# Pairing a minibinder with an exposed strand of SecB

The edge of a β-sheet poses a particular chemical problem. Its backbone amides and carbonyls are content in water, so a binder must replace that water with well-aligned hydrogen bonds while accommodating the side chains on either face. The site here, on the preprotein translocase subunit SecB from Eubacteriales, combined such a strand with a neighbouring proline-rich loop.

Target sequence: MIDLEKTMVREIKYVNKLGDNATINLESSIKYDSNYNKKEQQSLGKVFLKVGDEDGKKDFYLSIEFHGVFHVDEDLEADVVSNETYKLLYPHLQAYVSSVTALSGIPPLRLPSFQ

Starting binder, a 71-residue minibinder: GEVVKAKYNLTIGREPEIDGDLVRERTRFVLYRYDPDGKRVVQETELVRISELDRATGRYTIEDRLRVTEN

Predicted starting complex, target first:
């Protein structure tokens, strides 16, 4: 059994310098780091999201880093813990991205469903 | 670590309109999300913002309409 005990948003960076008439192609990417301490029955997951212009321009940019702390009440392998904890954190990331973009006055950006 | 990539297009168009003391602006934002190949639109989110300032009274109104279309 893997229980999410705590989440902490560590950083949000958001820039929107787009003008009144603009078009931009964006790409989102997610990096996930899982640090499982089997002896302490604890795992720390770190999620890093970046959304930016495909050509590297800085006129629109979103970056989010957040962490999840898990209790792992089973004798599991590290790759299993990594996959399961990422699945548990992904809906939180979806909510953060949608909320930040919507709050900023653009249509909420929706990350794809977990696959 | 896992890396998930998704592709989007954000298009913004603003059309100002002035009719005497009425200053109206219609801004249309469209956010397209594509399949992994970047070829087909799988989701479209449209936000239309209409703002209106009546210079004679100082009344200012904003209306936002949001529409999501899945494919």
């Amino acid at each position: 059994m893997i229980d999410l005990e705590k989440t902490m948003v560590r950083e949000i960076k958001y820039v929107n310098k787009l003008g009144d008439n603009a078009t931009i192609n964006l790409e989102s990417s997610i990096k996930y780091d899982s640090n499982y301490n089997k002896k302490e029955q604890q795992s720390l997951g770190k999620v890093f999201l970046k959304v930016g212009d495909e050509d590297g321009k800085k006129d629109f940019y979103l970056s989010i880093e957040f962490h999840g702390v898990f209790h792992v009440d089973e004798d599991l392998e590290a790759d299993v813990v990594s996959n399961e904890t990422y699945k548990l954190l992904y809906p939180h990331l979806q909510a953060y991205v949608s909320s930040v973009t919507a709050l900023s006055g653009i249509p909420p950006l929706r990350l794809p469903s977990f696959q | 670590g896992e890396v998930v990539k998704a592709k989007y297009n954000l298009t913004i168009g603003r059309e100002p309109e002035i009719d005497g003391d009425l200053v109206r602006e219609r801004t249309r934002f469209v956010l397209y999300r594509y399949d992994p190949d970047g070829k087909r639109v799988v989701q479209e989110t449209e936000l239309v913002r209409i703002s209106e300032l009546d210079r004679a009274t100082g009344r200012y109104t904003i209306e936002d309409r949001l529409r999501v279309t899945e494919n």

All the structures and outcomes described here were predicted by computation, and none was checked at the bench.

In the starting model, the binder's first strand and the loop preceding it ran antiparallel to the target's stretch from Asp20 to Ile30. Its second and third strands lay against the target's loop from Ile106 to Pro112. Each candidate carried one substitution in the best design so far and was compared with that design.

## The fourth strand and the paired edge

The first candidate changed glutamate 63 to aspartate, on the binder's fourth strand, where the glutamate had no lasting contact with the target. Predicted affinity for this variant went up, and it became the best design so far. Asp63 made no lasting contact either, so the interface offered no explanation for the gain.

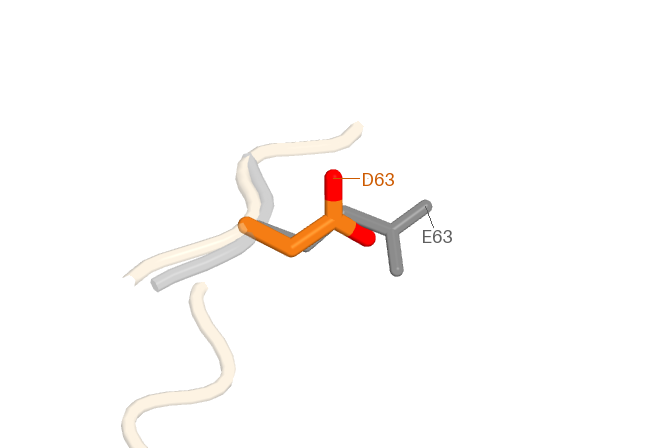
Glutamate 63 to aspartate, with the old side chain in gray and the new in orange; target residues, blue in these close-ups, are too distant to appear here. In every panel, a dashed line is a polar contact in that particular model; only those that persist from model to model count as bonds in the text.

Next came asparagine 9 to tyrosine, in the first strand, where the asparagine hydrogen-bonded to the target's Thr23 and Asn25. The predicted outcome was a large loss of affinity, and Asn9 stayed. The variant could not be placed reliably on the target. A bulky ring probably could not reproduce the short polar links that an amide made between the strands.

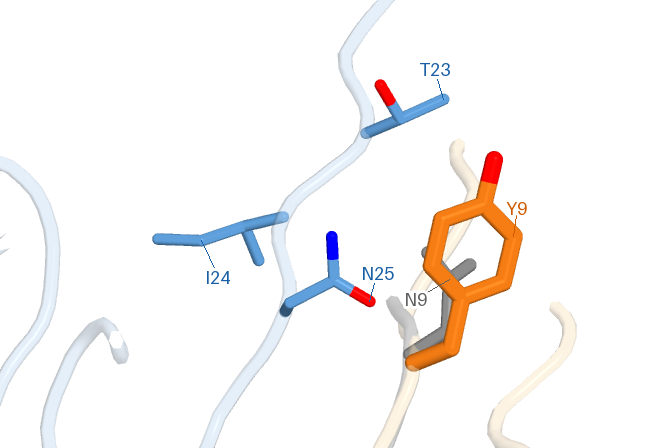
Asparagine 9 to tyrosine, with the target's Thr23, Ile24 and Asn25.

Arginine 14 to methionine altered the end of that strand. The arginine lay against the target's Asp20, formed a salt bridge with it, and made backbone hydrogen bonds to Asp20 and Asn21. What this did to modelled binding was weaken it greatly, so it was dropped. Methionine kept the packing and backbone bonds but could not form the salt bridge, suggesting that the charge mattered. Contacts also lapsed farther away, including that of the binder's Leu31 with the target's Pro107.

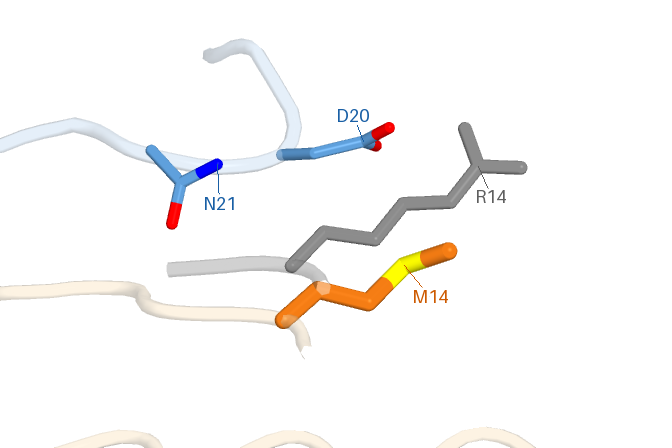
Arginine 14 to methionine, with the target's Asp20 and Asn21.

## The amino-terminal loop

Valine 3 to lysine lengthened a residue that, in the best design so far, held the target's Ile30 through the backbone alone. The substitution was predicted to be beneficial for binding and was carried forward alongside Asp63. Lys3 kept the backbone bond and also packed against Ile30 and Tyr86, the latter on a target helix. Lysine has a long hydrocarbon stem, and this reach probably let it cover surface that valine could not. The binder's Lys5 and Arg49 also settled against the target's Ser29 and Gly105, respectively.

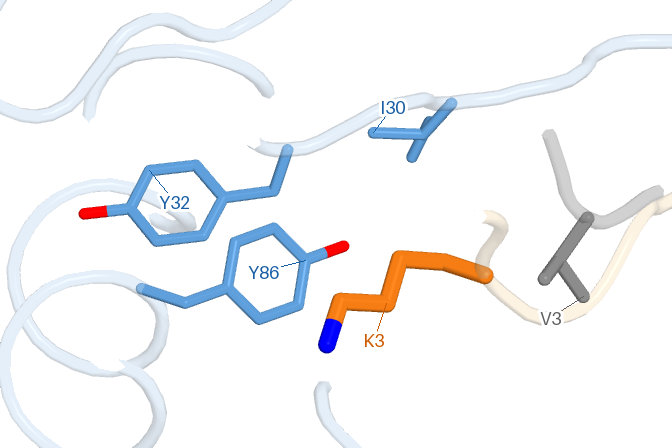
Valine 3 to lysine, with the target's Ile30, Tyr32 and Tyr86.

## Along the first and fourth strands

Glycine 13 to asparagine added a side chain where the binder only grazed the target's Asp20 and Asn21. Predicted affinity stayed about the same, and the glycine was retained. Asn13 merely brushed the same residues, apparently finding no partner for its amide.

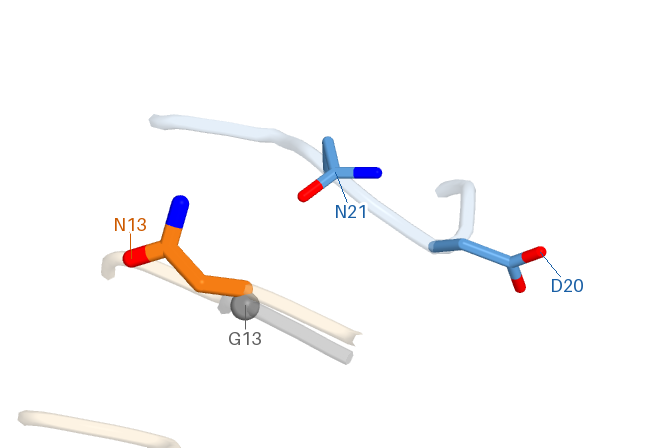
Glycine 13 to asparagine, with the target's Asp20 and Asn21.

Arginine 65 to asparagine removed a fourth-strand charge that had no persistent partner on the target. The prediction was essentially no change in affinity, and the substitution was not kept. Asn65 likewise stayed clear of the interface.

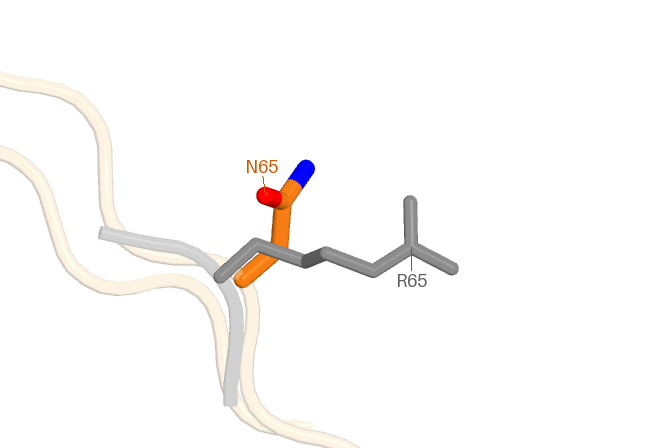
Arginine 65 to asparagine, with no target residue near enough to draw.

Isoleucine 12 to leucine moved a methyl branch in the first strand. The isoleucine rested on the target's Leu18 and paired through its backbone with Ala22. The computed effect was to weaken binding sharply, and Ile12 remained. Leucine kept those contacts and even added packing on Asp20 and Ala22, but the binder's Asn9 lost its bonds to Thr23 and Ile24, and Arg14 lost its bond to Asn21. β-branched residues favor extended backbones, so isoleucine may have held this stretch in a better shape for pairing.

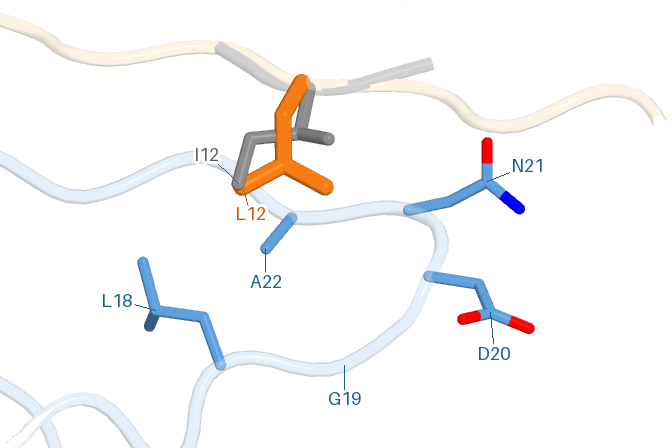
Isoleucine 12 to leucine, with the target's Leu18 through Ala22.

## The second strand and the amino terminus

Arginine 33 to glutamate reversed a charge on the second strand. The arginine hydrogen-bonded to the backbone of the target's Arg110 and lay on Pro112. Relative to the best design so far, this was predicted to be highly detrimental, and it was set aside. Glu33 did form a salt bridge with Arg110, but gave up both original contacts, while the binder's Asn9 and Leu47 also lost contacts. A carboxylate cannot donate a hydrogen bond to a carbonyl, and the new ion pair seemed poor compensation.

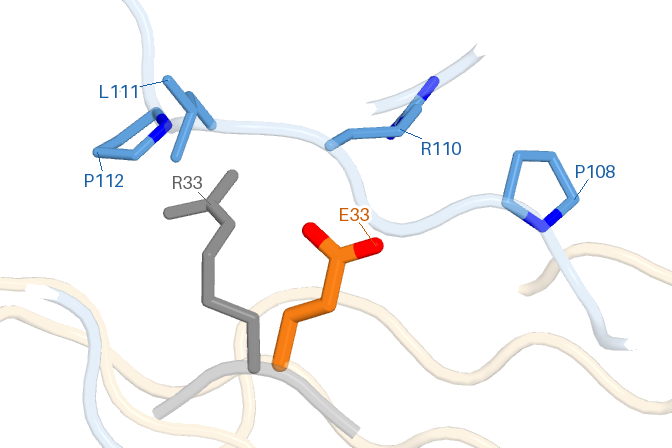
Arginine 33 to glutamate, with the target's Pro108, Arg110, Leu111 and Pro112.

Glutamate 2 to arginine reversed a charge in the amino-terminal loop, where the glutamate only skimmed the target's Ile30 and Lys31. Predicted affinity fell steeply, and Glu2 stayed. Arg2 paired with the backbone of the target's Tyr32, hydrogen-bonded to Asn83 and packed on Tyr86. However, the binder's Lys3 lost its hold on Ile30 and Tyr86, and Val4 took over the backbone bond to Ile30. The loop appeared to have slipped into a less favorable register.

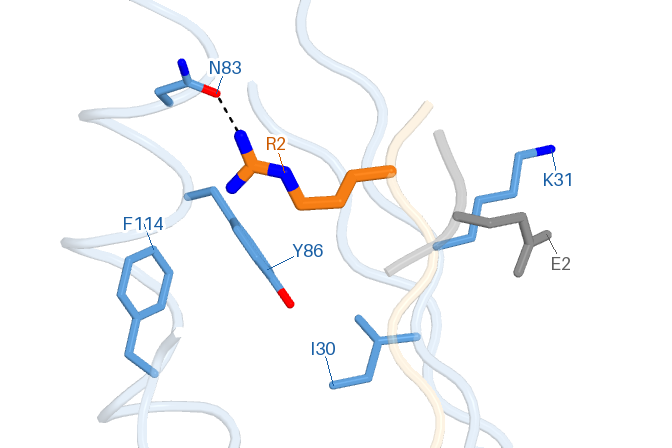
Glutamate 2 to arginine, with the target's Ile30, Lys31, Asn83, Tyr86 and Phe114.

## The paired strand and its leading loop

Isoleucine 12 to histidine put a polar ring in place of the side chain resting on the target's Leu18. The predicted result was a large loss of affinity, so isoleucine was again retained. His12 made new hydrogen bonds to the backbones of Gly19 and Asn21 and packed on Asp20, but left Leu18. As with leucine, the binder's Asn9 came away from Thr23 and Ile24, supporting the idea that isoleucine's shape helped align the strand.

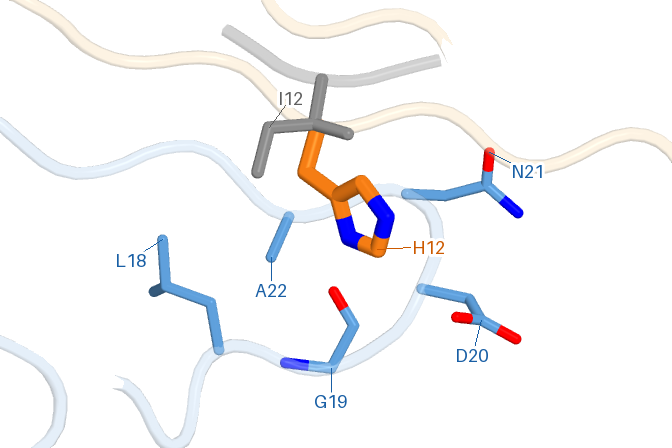
Isoleucine 12 to histidine, with the target's Leu18 through Ala22.

Tyrosine 8 to glutamate changed the middle of the paired strand. The tyrosine packed against the target's Leu26, Ser28 and Leu109, hydrogen-bonded to Ser28, and paired with the backbone of Leu26. In the model this weakened binding severely, and it was discarded. No dependable bound arrangement emerged, plausibly because a ring lying between leucines had given way to a charge that is costly to bury.

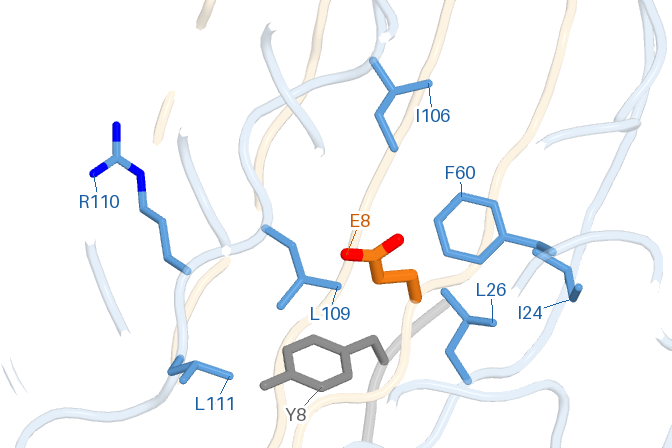
Tyrosine 8 to glutamate, overlaid on the earlier design's pose, with target residues including Leu26, Phe60 and Leu109.

Lysine 3 to alanine trimmed the side chain lying across the target's Ile30 and Tyr86. This was predicted to be strongly detrimental to binding, and Lys3 was kept. Alanine preserved the backbone bond to Ile30 but lost the packing, and the binder's Arg49 withdrew from the target's Gly105. Together with valine, it suggested that position 3 needed length.

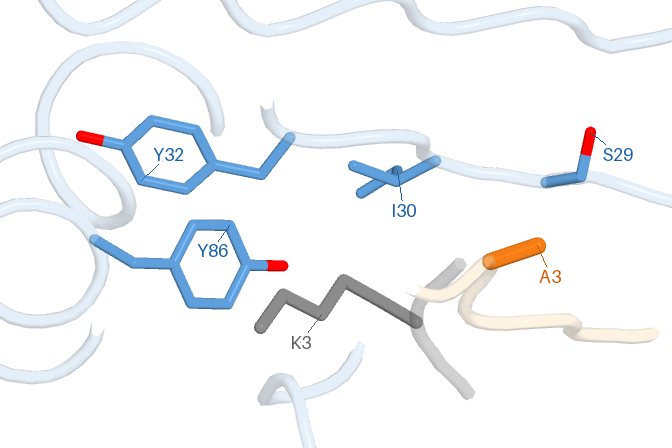
Lysine 3 to alanine, with the target's Ser29, Ile30, Tyr32 and Tyr86.

## The third strand and the edge near Asp20

Leucine 47 to phenylalanine enlarged a third-strand residue that sat on the target's Ile106 and Pro107. Predicted affinity dropped markedly, and Leu47 stayed. The ring touched Pro107 but not Ile106, and the nearby binder residue Arg49 lost Gly105. A flat, rigid side chain probably fitted this loop less closely than leucine did.

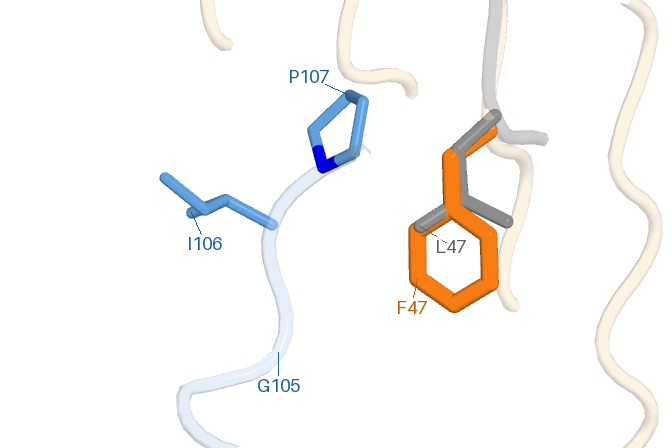
Leucine 47 to phenylalanine, with the target's Gly105, Ile106 and Pro107.

Arginine 49 to isoleucine replaced a residue that packed on the target's Gly105 and hydrogen-bonded to its backbone. The predicted outcome was no appreciable change in affinity, and the arginine remained. Ile49 scarcely reached Gly105, implying that this contact contributed little.

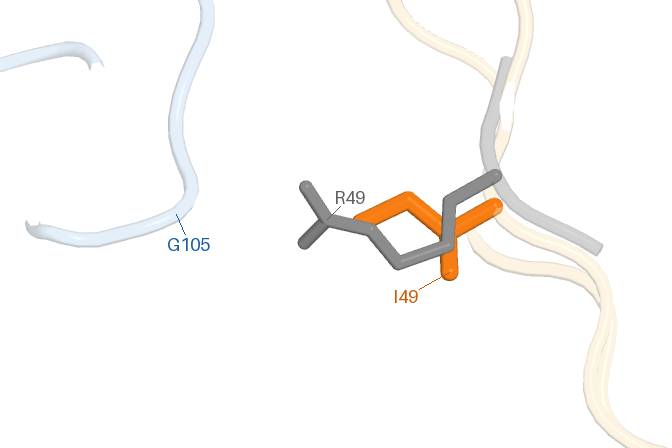
Arginine 49 to isoleucine, with the target's Gly105.

Arginine 14 to glutamate reversed the charge that formed the salt bridge with the target's Asp20. Its computed effect was to weaken binding drastically, and it was not adopted. The variant had no trustworthy placement on the target, where one carboxylate would presumably have faced another. Like methionine, it pointed to a need for positive charge here.

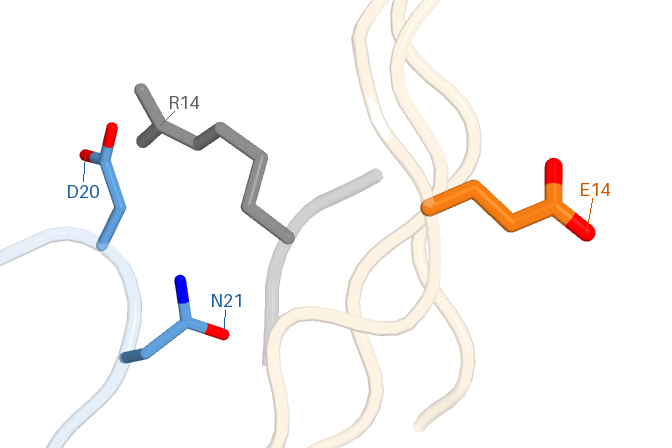
Arginine 14 to glutamate, overlaid on the earlier design's pose, with the target's Asp20 and Asn21.

## Around the proline-rich loop

Glutamine 43 to arginine changed a third-strand residue that packed against the target's Arg110. It was predicted to benefit binding, and joined Asp63 and Lys3 in the best design so far. Arg43 still packed on Arg110 despite their like charges, as arginines can by stacking. Elsewhere, the target's Glu27 gained a salt bridge from the binder's Lys5 and packing from Tyr8, while Arg49 stopped packing on Gly105. The local contacts did not explain the gain, which may have been indirect.

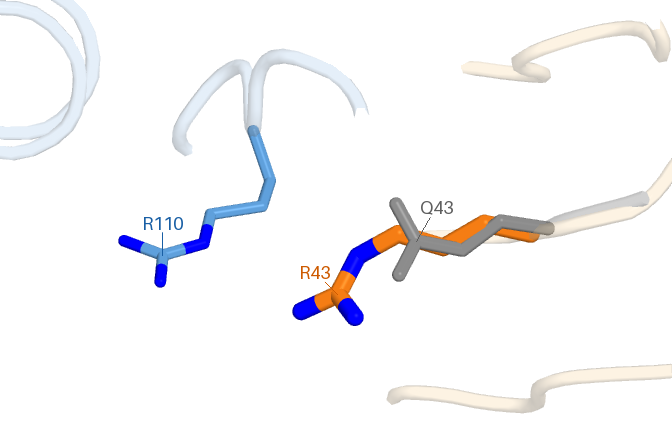
Glutamine 43 to arginine, with the target's Arg110.

Tyrosine 8 to glutamate was then tried in this new background, where the ring touched the target's Glu27 as well as Leu26, Ser28 and Leu109. Predicted affinity went far down, and Tyr8 was kept. Again the binder could not be positioned with confidence, consistent with a need for the ring's nonpolar surface.

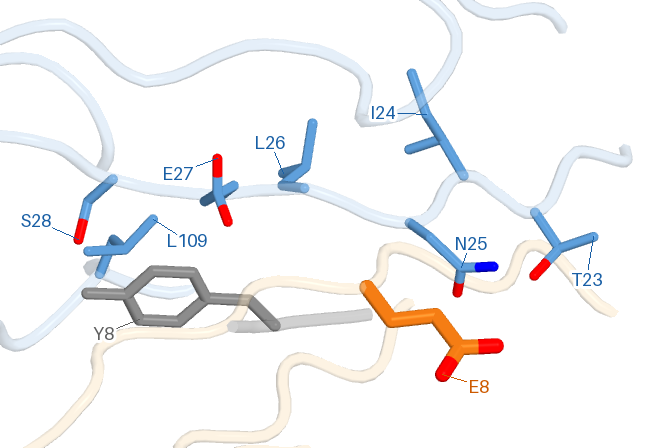
Tyrosine 8 to glutamate, overlaid on the earlier design's pose, with the target's Thr23 through Ser28 and Leu109.

Leucine 31 to tryptophan enlarged a second-strand residue lying on the target's Pro107 and Leu109. The prediction was for little change in affinity, so the leucine stayed. Trp31 additionally reached Leu26, Phe60 and Ile106 and hydrogen-bonded to the backbone of Pro107, while the binder's Leu66 lost contact with Pro108. There seemed to be room for the indole, but filling it brought no net predicted benefit.

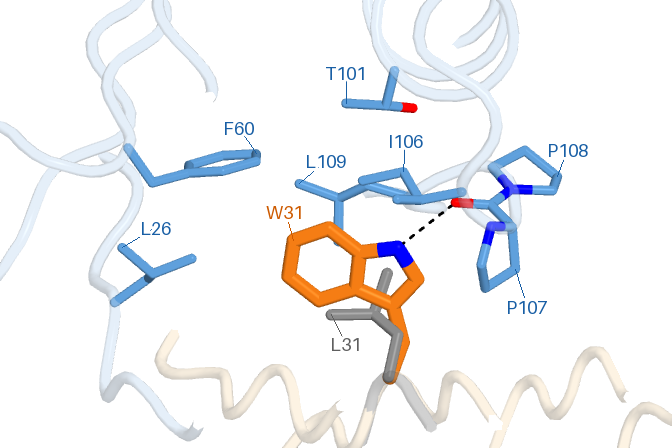
Leucine 31 to tryptophan, with the target's Leu26, Phe60, Thr101 and Ile106 through Leu109.

Leucine 47 to tyrosine placed a phenol where leucine covered the target's Ile106 and Pro107. Modelled binding weakened greatly, and the substitution was left behind. Tyr47 lost Ile106 and only glanced off Pro107, and the binder's Arg43 came close to the like charge of the target's Arg110. As with phenylalanine, an aromatic ring appeared to be the wrong shape for this spot.

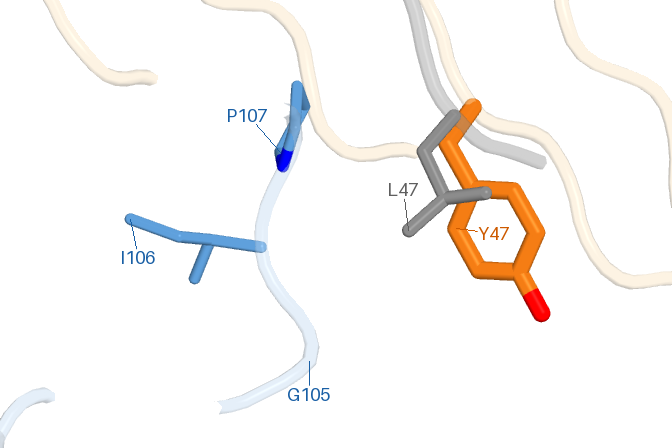
Leucine 47 to tyrosine, with the target's Gly105, Ile106 and Pro107.

## The complete interface

The best design overall combined glutamate 63 to aspartate, valine 3 to lysine and glutamine 43 to arginine. It was predicted to bind far better than the start, with a confidently modelled interface.

Final binder: GEKVKAKYNLTIGREPEIDGDLVRERTRFVLYRYDPDGKRVVRETELVRISELDRATGRYTIDDRLRVTEN

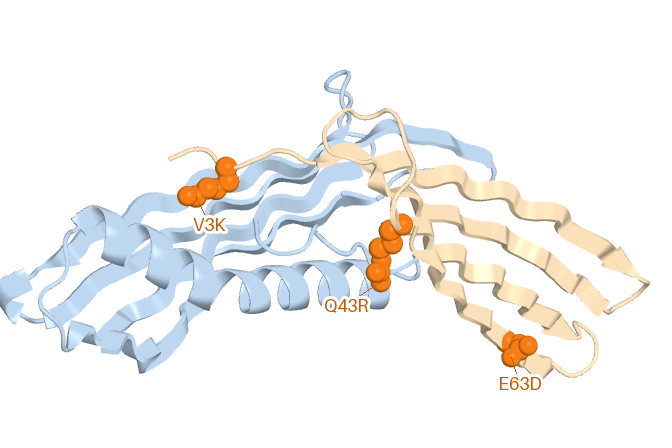
The final complex, with the target pale blue, the binder pale orange and the side chains that differ from the start as orange spheres.

The predictions favored a binder that kept its backbone pairing with the target's edge. Along that edge they called for a long side chain at position 3 over Ile30 and Tyr86, tyrosine at 8 against Leu26 and Leu109, a small polar amide at 9 beside Thr23 and Asn25, β-branched isoleucine at 12 on Leu18, and a positive charge at 14 for Asp20.

Against the target's proline-rich loop, they favored leucine at binder position 47, a large hydrophobic residue at 31, and arginine at 33 to bond with the backbone of Arg110. Arg43 and Asp63 helped for less evident reasons, while positions 13, 49 and 65 tolerated the substitutions tried. The predictions argued against acidic residues at 8, 14 and 33, aromatic rings at 9, 12 and 47, and substitutions such as arginine at 2 or leucine at 12 that gained local contacts while disturbing the pairing nearby.